The target is the bacterial large ribosomal subunit protein uL18: MSRIKGTVDRPRMSVHRSNRQLYVQIIDDYSGKVITGASTLSEEMKKIDASTPQERARELGKLIASKASERKITKVAFDRKKFKYHGNLKALAEGAREGGLEF

The starting binder is a nanobody, numbered sequentially rather than by an antibody scheme: QVQLVESGGGSVQAGGSLRLSCAASGSRSIILMMGWFRQAPGKEREGVAALQTGSGTTYYANSVKGRFTVSLDNAKNTVYLQMNSLKPEDTALYYCAAATRFRGKFEDPEFYDYWGQGTQVTVSA

The predicted pose of the binder on its target:
Amino acid sequence: MSRIKGTVDRPRMSVHRSNRQLYVQIIDDYSGKVITGASTLSEEMKKIDASTPQERARELGKLIASKASERKITKVAFDRKKFKYHGNLKALAEGAREGGLEF
Amino acid sequence: QVQLVESGGGSVQAGGSLRLSCAASGSRSIILMMGWFRQAPGKEREGVAALQTGSGTTYYANSVKGRFTVSLDNAKNTVYLQMNSLKPEDTALYYCAAATRFRGKFEDPEFYDYWGQGTQVTVSA
Repeated sequence: MSRIKGTVDRPRMSVHRSNRQLYVQIIDDYSGKVITGASTLSEEMKKIDASTPQERARELGKLIASKASERKITKVAFDRKKFKYHGNLKALAEGAREGGLEF
Repeated sequence: QVQLVESGGGSVQAGGSLRLSCAASGSRSIILMMGWFRQAPGKEREGVAALQTGSGTTYYANSVKGRFTVSLDNAKNTVYLQMNSLKPEDTALYYCAAATRFRGKFEDPEFYDYWGQGTQVTVSA
């Protein structure tokens, strides 16, 4: 199965779900290097006052966008894998766009 | 809620310098931009400078370019405005602001979610 590939100028933003957590990574597929990442368990997320899982996912989206901008990354290829674009995944994507990522 | 506390205001003669500080605490949302606004008597509040917290990208109003510098100390969770070559026209109440959503327009006060109470800067001729 073909997977979304990033480029040097648009690395891949890959999302992974576990039971109660979301993980997001920005990956340079050409070097195989994970450039940065965050999750709902990240230290920055401990102070977030989010009343719903979608609000928390949205804040995670803002966090990964902020981490990407530290590396001067503004454009990504969003890899939602097999997950449908709604609920927490949609909220994460909305947060990432609010934080300045283009995709 | 994010709480913003400004300090460093005061009176100086034209040509002098001041450094304003804005300490942020109590964050309940990811802060994406920190900005400085000012309001002179009889005028509308205007954006002065801003900093995108992730990238460190800075923005300046044309009236302060080359004279003012905004910076961030992540360890102290504090943003600064270094004001050099001050002019009487810089006299104003200076506000710190924080945005939890990036909209790309640092000068628009409607896009900032949290505001400090302001610190007075007075520049005499």

The site is mostly helical and rich in charged residues. In the binder's CDR1, R28 forms a salt bridge and a backbone hydrogen bond with target D49, I30 nestles against target I48, K62 and L63, and L32 rests on target K62 and G99. In CDR2, S55 meets target S69 and K72. In CDR3, T100 hydrogen-bonds to target K62, R101 lies against target E98, and F102 contacts target E98 and G99.

All structures and outcomes here come from computation, not experiment. Each candidate mutates the best design so far and is compared with it.

Is predicted binding lower or higher after G54→L and S55→R? Lower. In CDR2, G54 grazes target S66, S69 and E70, while the S55 backbone hydrogen-bonds to target S69 and K72. The candidate cannot be placed reliably. Two larger side chains may crowd the target helix, though their effects cannot be separated.

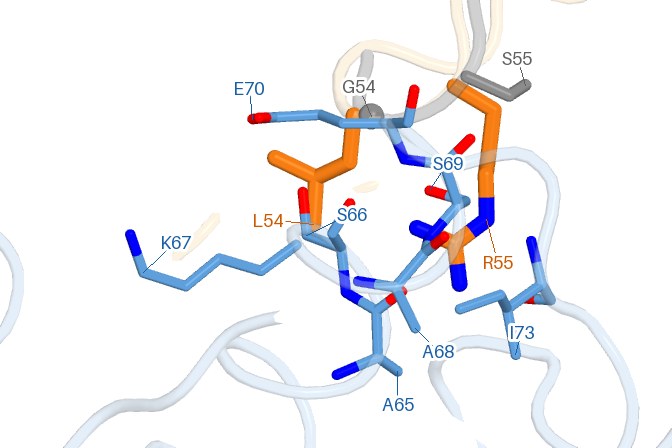
G54→L and S55→R overlaid on the earlier pose near target S66, S69 and E70, with old side chains gray, new ones orange and target residues blue. Throughout, dashed lines are the polar contacts of just the one model drawn; some don't hold up in repeat predictions, and the text doesn't count them.

S29→T with I30→L would impair recognition of the target. True? True, recognition is predicted to suffer. Binder S29 only brushes target I48 and E59, but I30 sits snugly in a largely nonpolar patch. Both mutations are conservative, yet the pose becomes uncertain, suggesting that side-chain shape matters in this stretch.

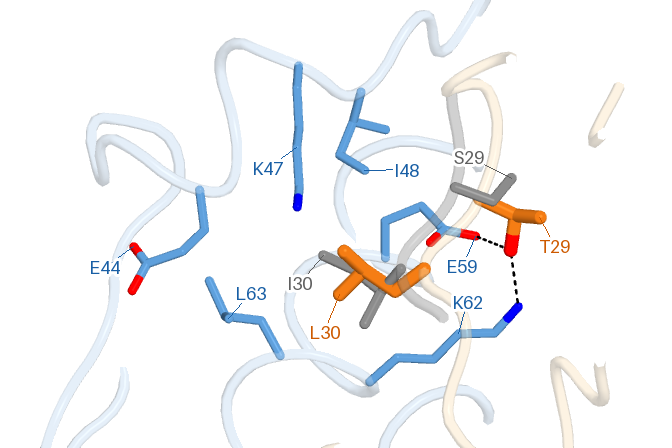
S29→T and I30→L beside target I48, E59, K62 and L63.

Is the candidate with R28→G and I30→G a tighter or a looser binder? Far looser, by prediction. Glycine removes both the charge that pairs with target D49 and the hydrocarbon that covers target I48 and L63. No dependable pose remains, and added loop flexibility may compound the loss.

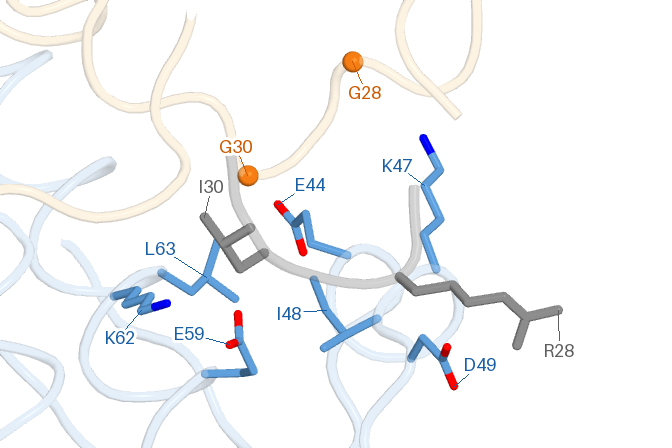
R28→G and I30→G near target I48, D49, K62 and L63.

Does the S55→D candidate hold the target more tightly? Seemingly not; its modelled grip loosens greatly. Serine fits against target S69, whereas the aspartate candidate has no trustworthy placement. A negative charge near target E70 may be repelled, or costly to strip of water.

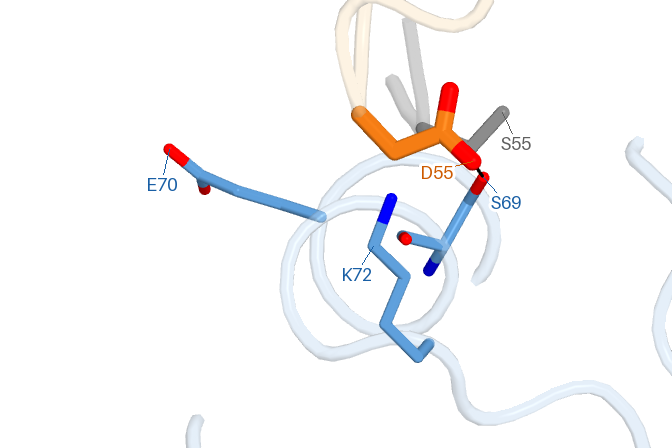
S55→D beside target S69, E70 and K72.

Is computed binding lower or higher after S55→A and T100→R? Neither; essentially the same. A55 keeps the hydrogen bonds to target S69 and K72, and R100 keeps the one to target K62. These use the binder's backbone, which probably explains the tolerance. Neither mutation is kept.

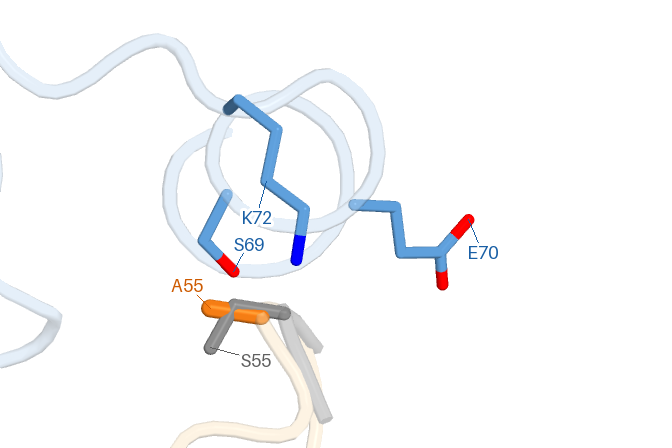
S55→A beside target S69, E70 and K72.

Would L32→D with R101→L impair recognition? Yes, the predicted loss is large. Binder L32 leans on target K62 and G99, and R101 on target E98; the new contacts cannot be established. Putting a charge into a packed position and removing one beside a glutamate could each do harm.

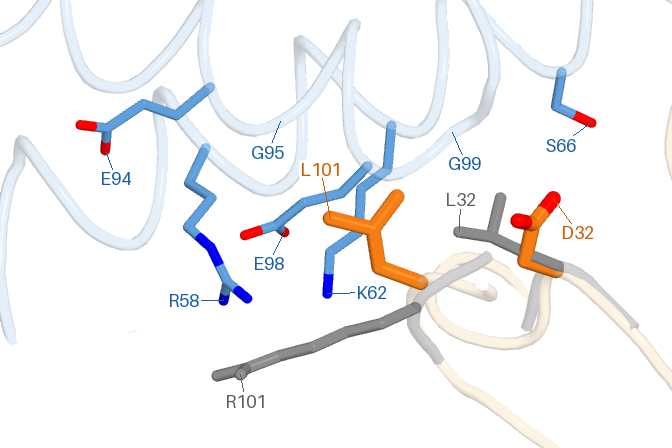
L32→D and R101→L overlaid on the earlier pose near target K62, E98 and G99.

Relative to the best design so far, does R101→Y bind more tightly or more loosely? Much more loosely, in the model. Arginine's flexible, positive side chain lies along target E98. Tyrosine yields no credible pose, perhaps because its large, rigid ring fits poorly there.

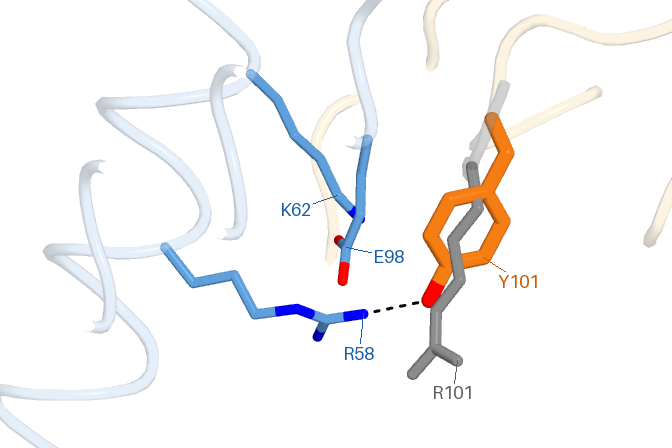
R101→Y near target R58, K62 and E98.

Do S29→Y and L32→I tighten the hold on the target? Seemingly not; the predicted grip is far weaker. One mutation adds bulk where serine skims target I48 and E59, and the other moves a side-chain branch beside target K62 and G99. With no reliable pose, the cause stays unclear.

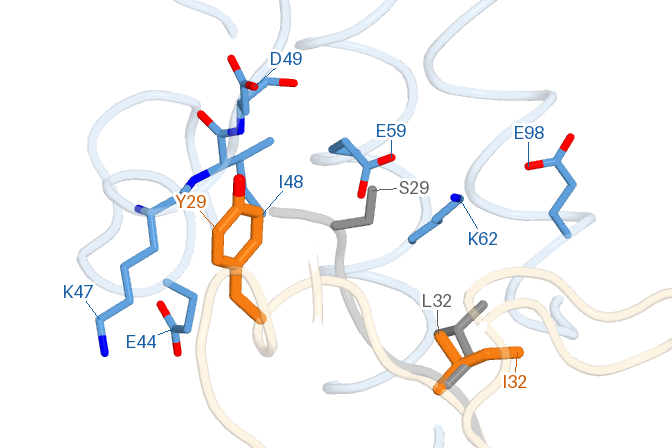
S29→Y and L32→I overlaid on the earlier pose near target I48, E59 and K62.

Is expected binding lower or higher after R101→E? Much lower. The charge next to target E98 flips from positive to negative, and the model settles on no convincing arrangement. Repulsion between the glutamates is a plausible reason.

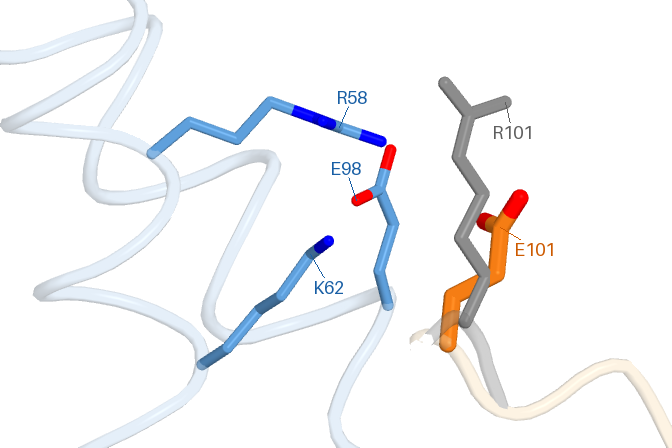
R101→E overlaid on the earlier pose near target R58, K62 and E98.

S27→G with L32→I would impair recognition. True? True, and severely so in the prediction. Binder S27 hardly reaches target K47, while L32 presses on target K62 and G99. The new pose is unresolved. L32→I has now appeared in two large losses, which casts suspicion on it without isolating it.

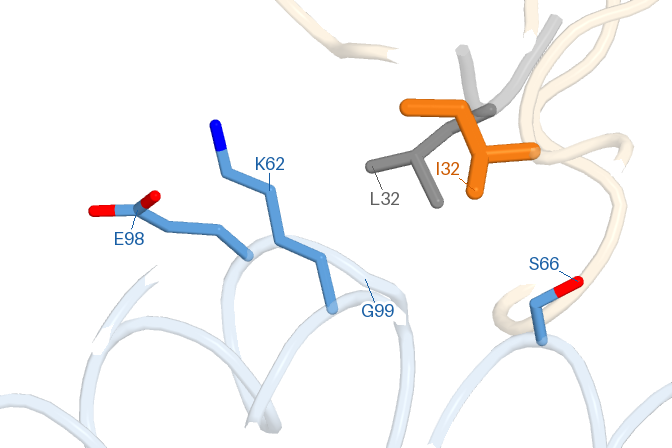
L32→I beside target K62, S66, E98 and G99.

Do R28→Y and G54→T make a tighter or a looser binder? A far looser one, as computed. Tyrosine cannot reproduce arginine's salt bridge to target D49, and threonine adds bulk near target S66, S69 and E70. Either could explain why no clear pose emerges. The starting design remains the best so far.

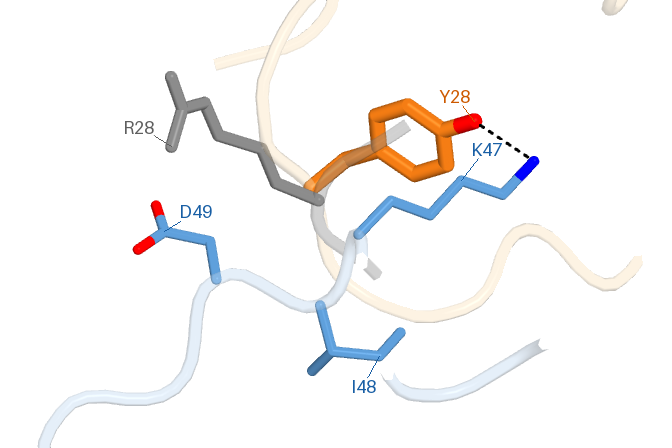
R28→Y beside target K47, I48 and D49.

Does the S27→R candidate hold the target more tightly? Seemingly yes, by prediction. Where serine only grazes target K47, arginine lies against target D49 and forms a salt bridge with it. Binder R28 gives up those same contacts, so the gain may reflect a better approach to the aspartate from position 27. The mutation is carried forward.

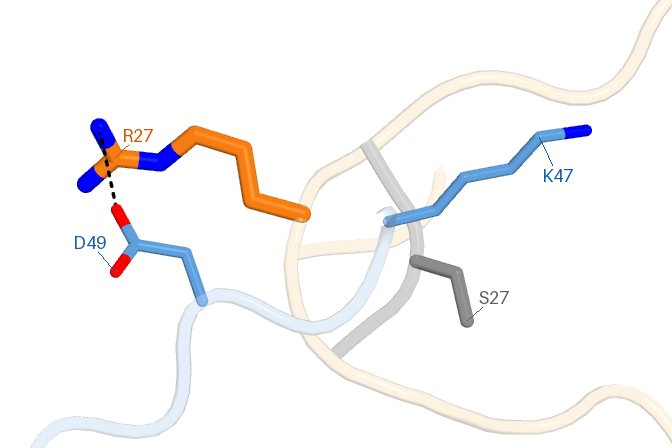
S27→R near target K47 and D49, with the old binder overlaid on the new pose.

Is predicted binding lower or higher after F102→L? Higher. Like phenylalanine, leucine rests on target G99 and shares a backbone-to-backbone hydrogen bond with target E98. The unchanged contacts do not explain the gain, though the ring appears dispensable. F102→L joins S27→R in the best design so far.

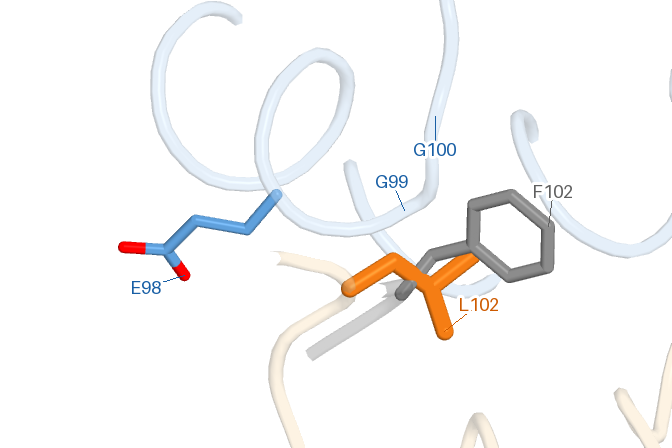
F102→L beside target E98, G99 and G100.

Would R101→H impair recognition? No; modelled recognition stays steady. Histidine makes only glancing contact with target E98, where arginine fits closely. Smaller than tyrosine and usually neutral, it may avoid both tyrosine's crowding and glutamate's repulsion. This candidate is not adopted.

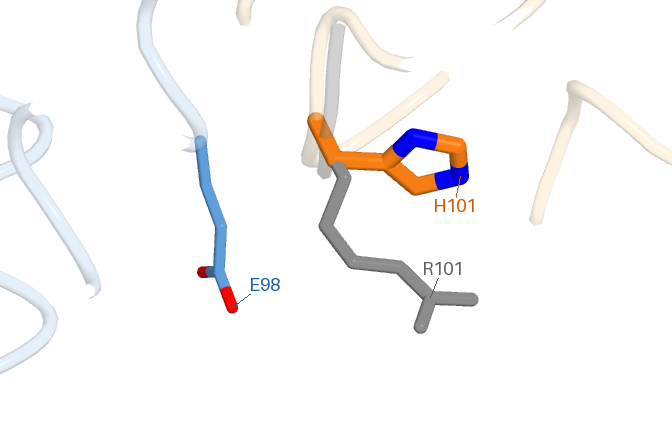
R101→H beside target E98.

Is the I30→Y candidate a tighter or a looser binder? Looser, by prediction. Tyrosine keeps contact with target I48, K62 and L63 and adds a hydrogen bond to target S66, while binder R27 gains a backbone bond to target D49. The backbone bond to target E59 survives, but the packing against it does not. The new bonds may not repay a poorer fit, and I30 stays.

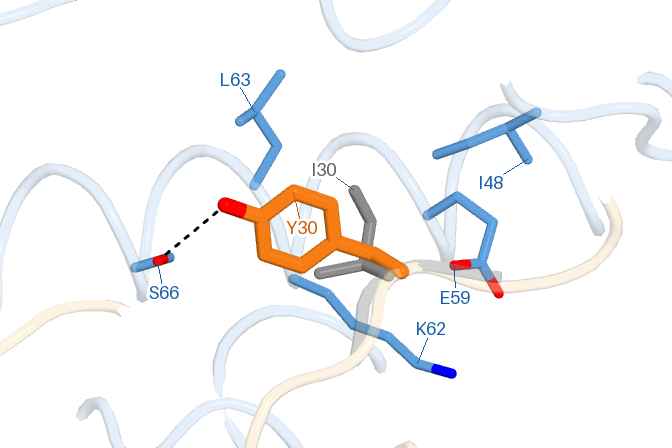
I30→Y among target I48, E59, K62, L63 and S66.

Does the candidate with S29→V and R101→H hold on more tightly? Seemingly yes; its computed grip improves. Valine settles against target E59, which serine only brushes, and histidine now lies against target E98. Binder R27 also gains a salt bridge to target E55, and R28 a backbone hydrogen bond to target D49. Since R101→H alone changes little, valine probably drives the gain, perhaps by positioning CDR1, although the two may cooperate. Both are kept.

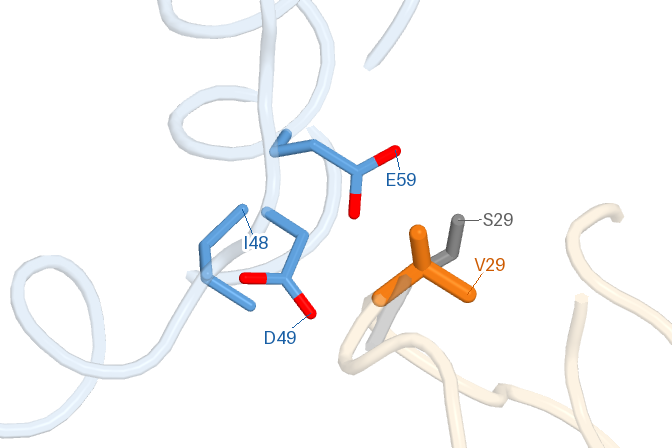
S29→V beside target I48, D49 and E59.

Is predicted binding lower or higher after Q52→R? Lower. In CDR2, glutamine scarcely meets target S69. Arginine hydrogen-bonds to the backbone of target G99, and binder R103 gains packing against target E98. These added contacts do not account for the decline, and the mutation is dropped.

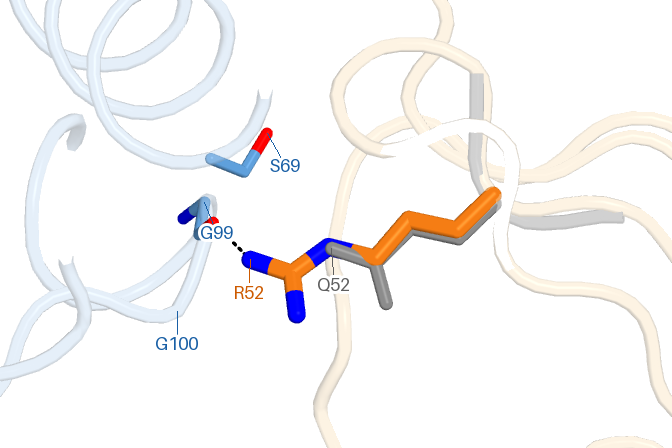
Q52→R near target S69, G99 and G100.

The best design overall carries S27→R, S29→V, R101→H and F102→L, and is predicted to bind far better than the start: QVQLVESGGGSVQAGGSLRLSCAASGRRVIILMMGWFRQAPGKEREGVAALQTGSGTTYYANSVKGRFTVSLDNAKNTVYLQMNSLKPEDTALYYCAAATHLRGKFEDPEFYDYWGQGTQVTVSA

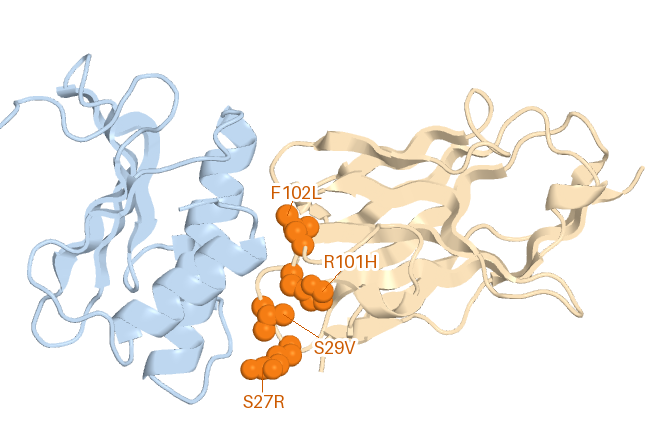
The final complex, with the target pale blue, the binder pale orange and the mutated side chains as orange spheres.

The predictions favor a CDR1 that combines positive charge with compact nonpolar side chains. In the final, confidently modelled interface, binder R27 and R28 form salt bridges with target E55 and D49, respectively. Binder V29, I30 and L32 together cover target I48, E59, K62, L63 and G99.

In CDR2, they favor a small, uncharged residue at 55 against target S69, with Q52 and G54 left alone. In CDR3, positions 100 and 102 supply backbone hydrogen bonds to target K62 and E98, with leucine preferred to phenylalanine at 102. Histidine or arginine suits position 101, and binder R103 forms a salt bridge with target E98.

They disfavor acidic side chains at binder positions 55 and 101, tyrosine at 30 or 101, and arginine at 52. Replacing R28, L32 or G54 also looks risky, though that evidence comes only from paired mutations. On this target, an extra hydrogen bond does not by itself improve predicted binding.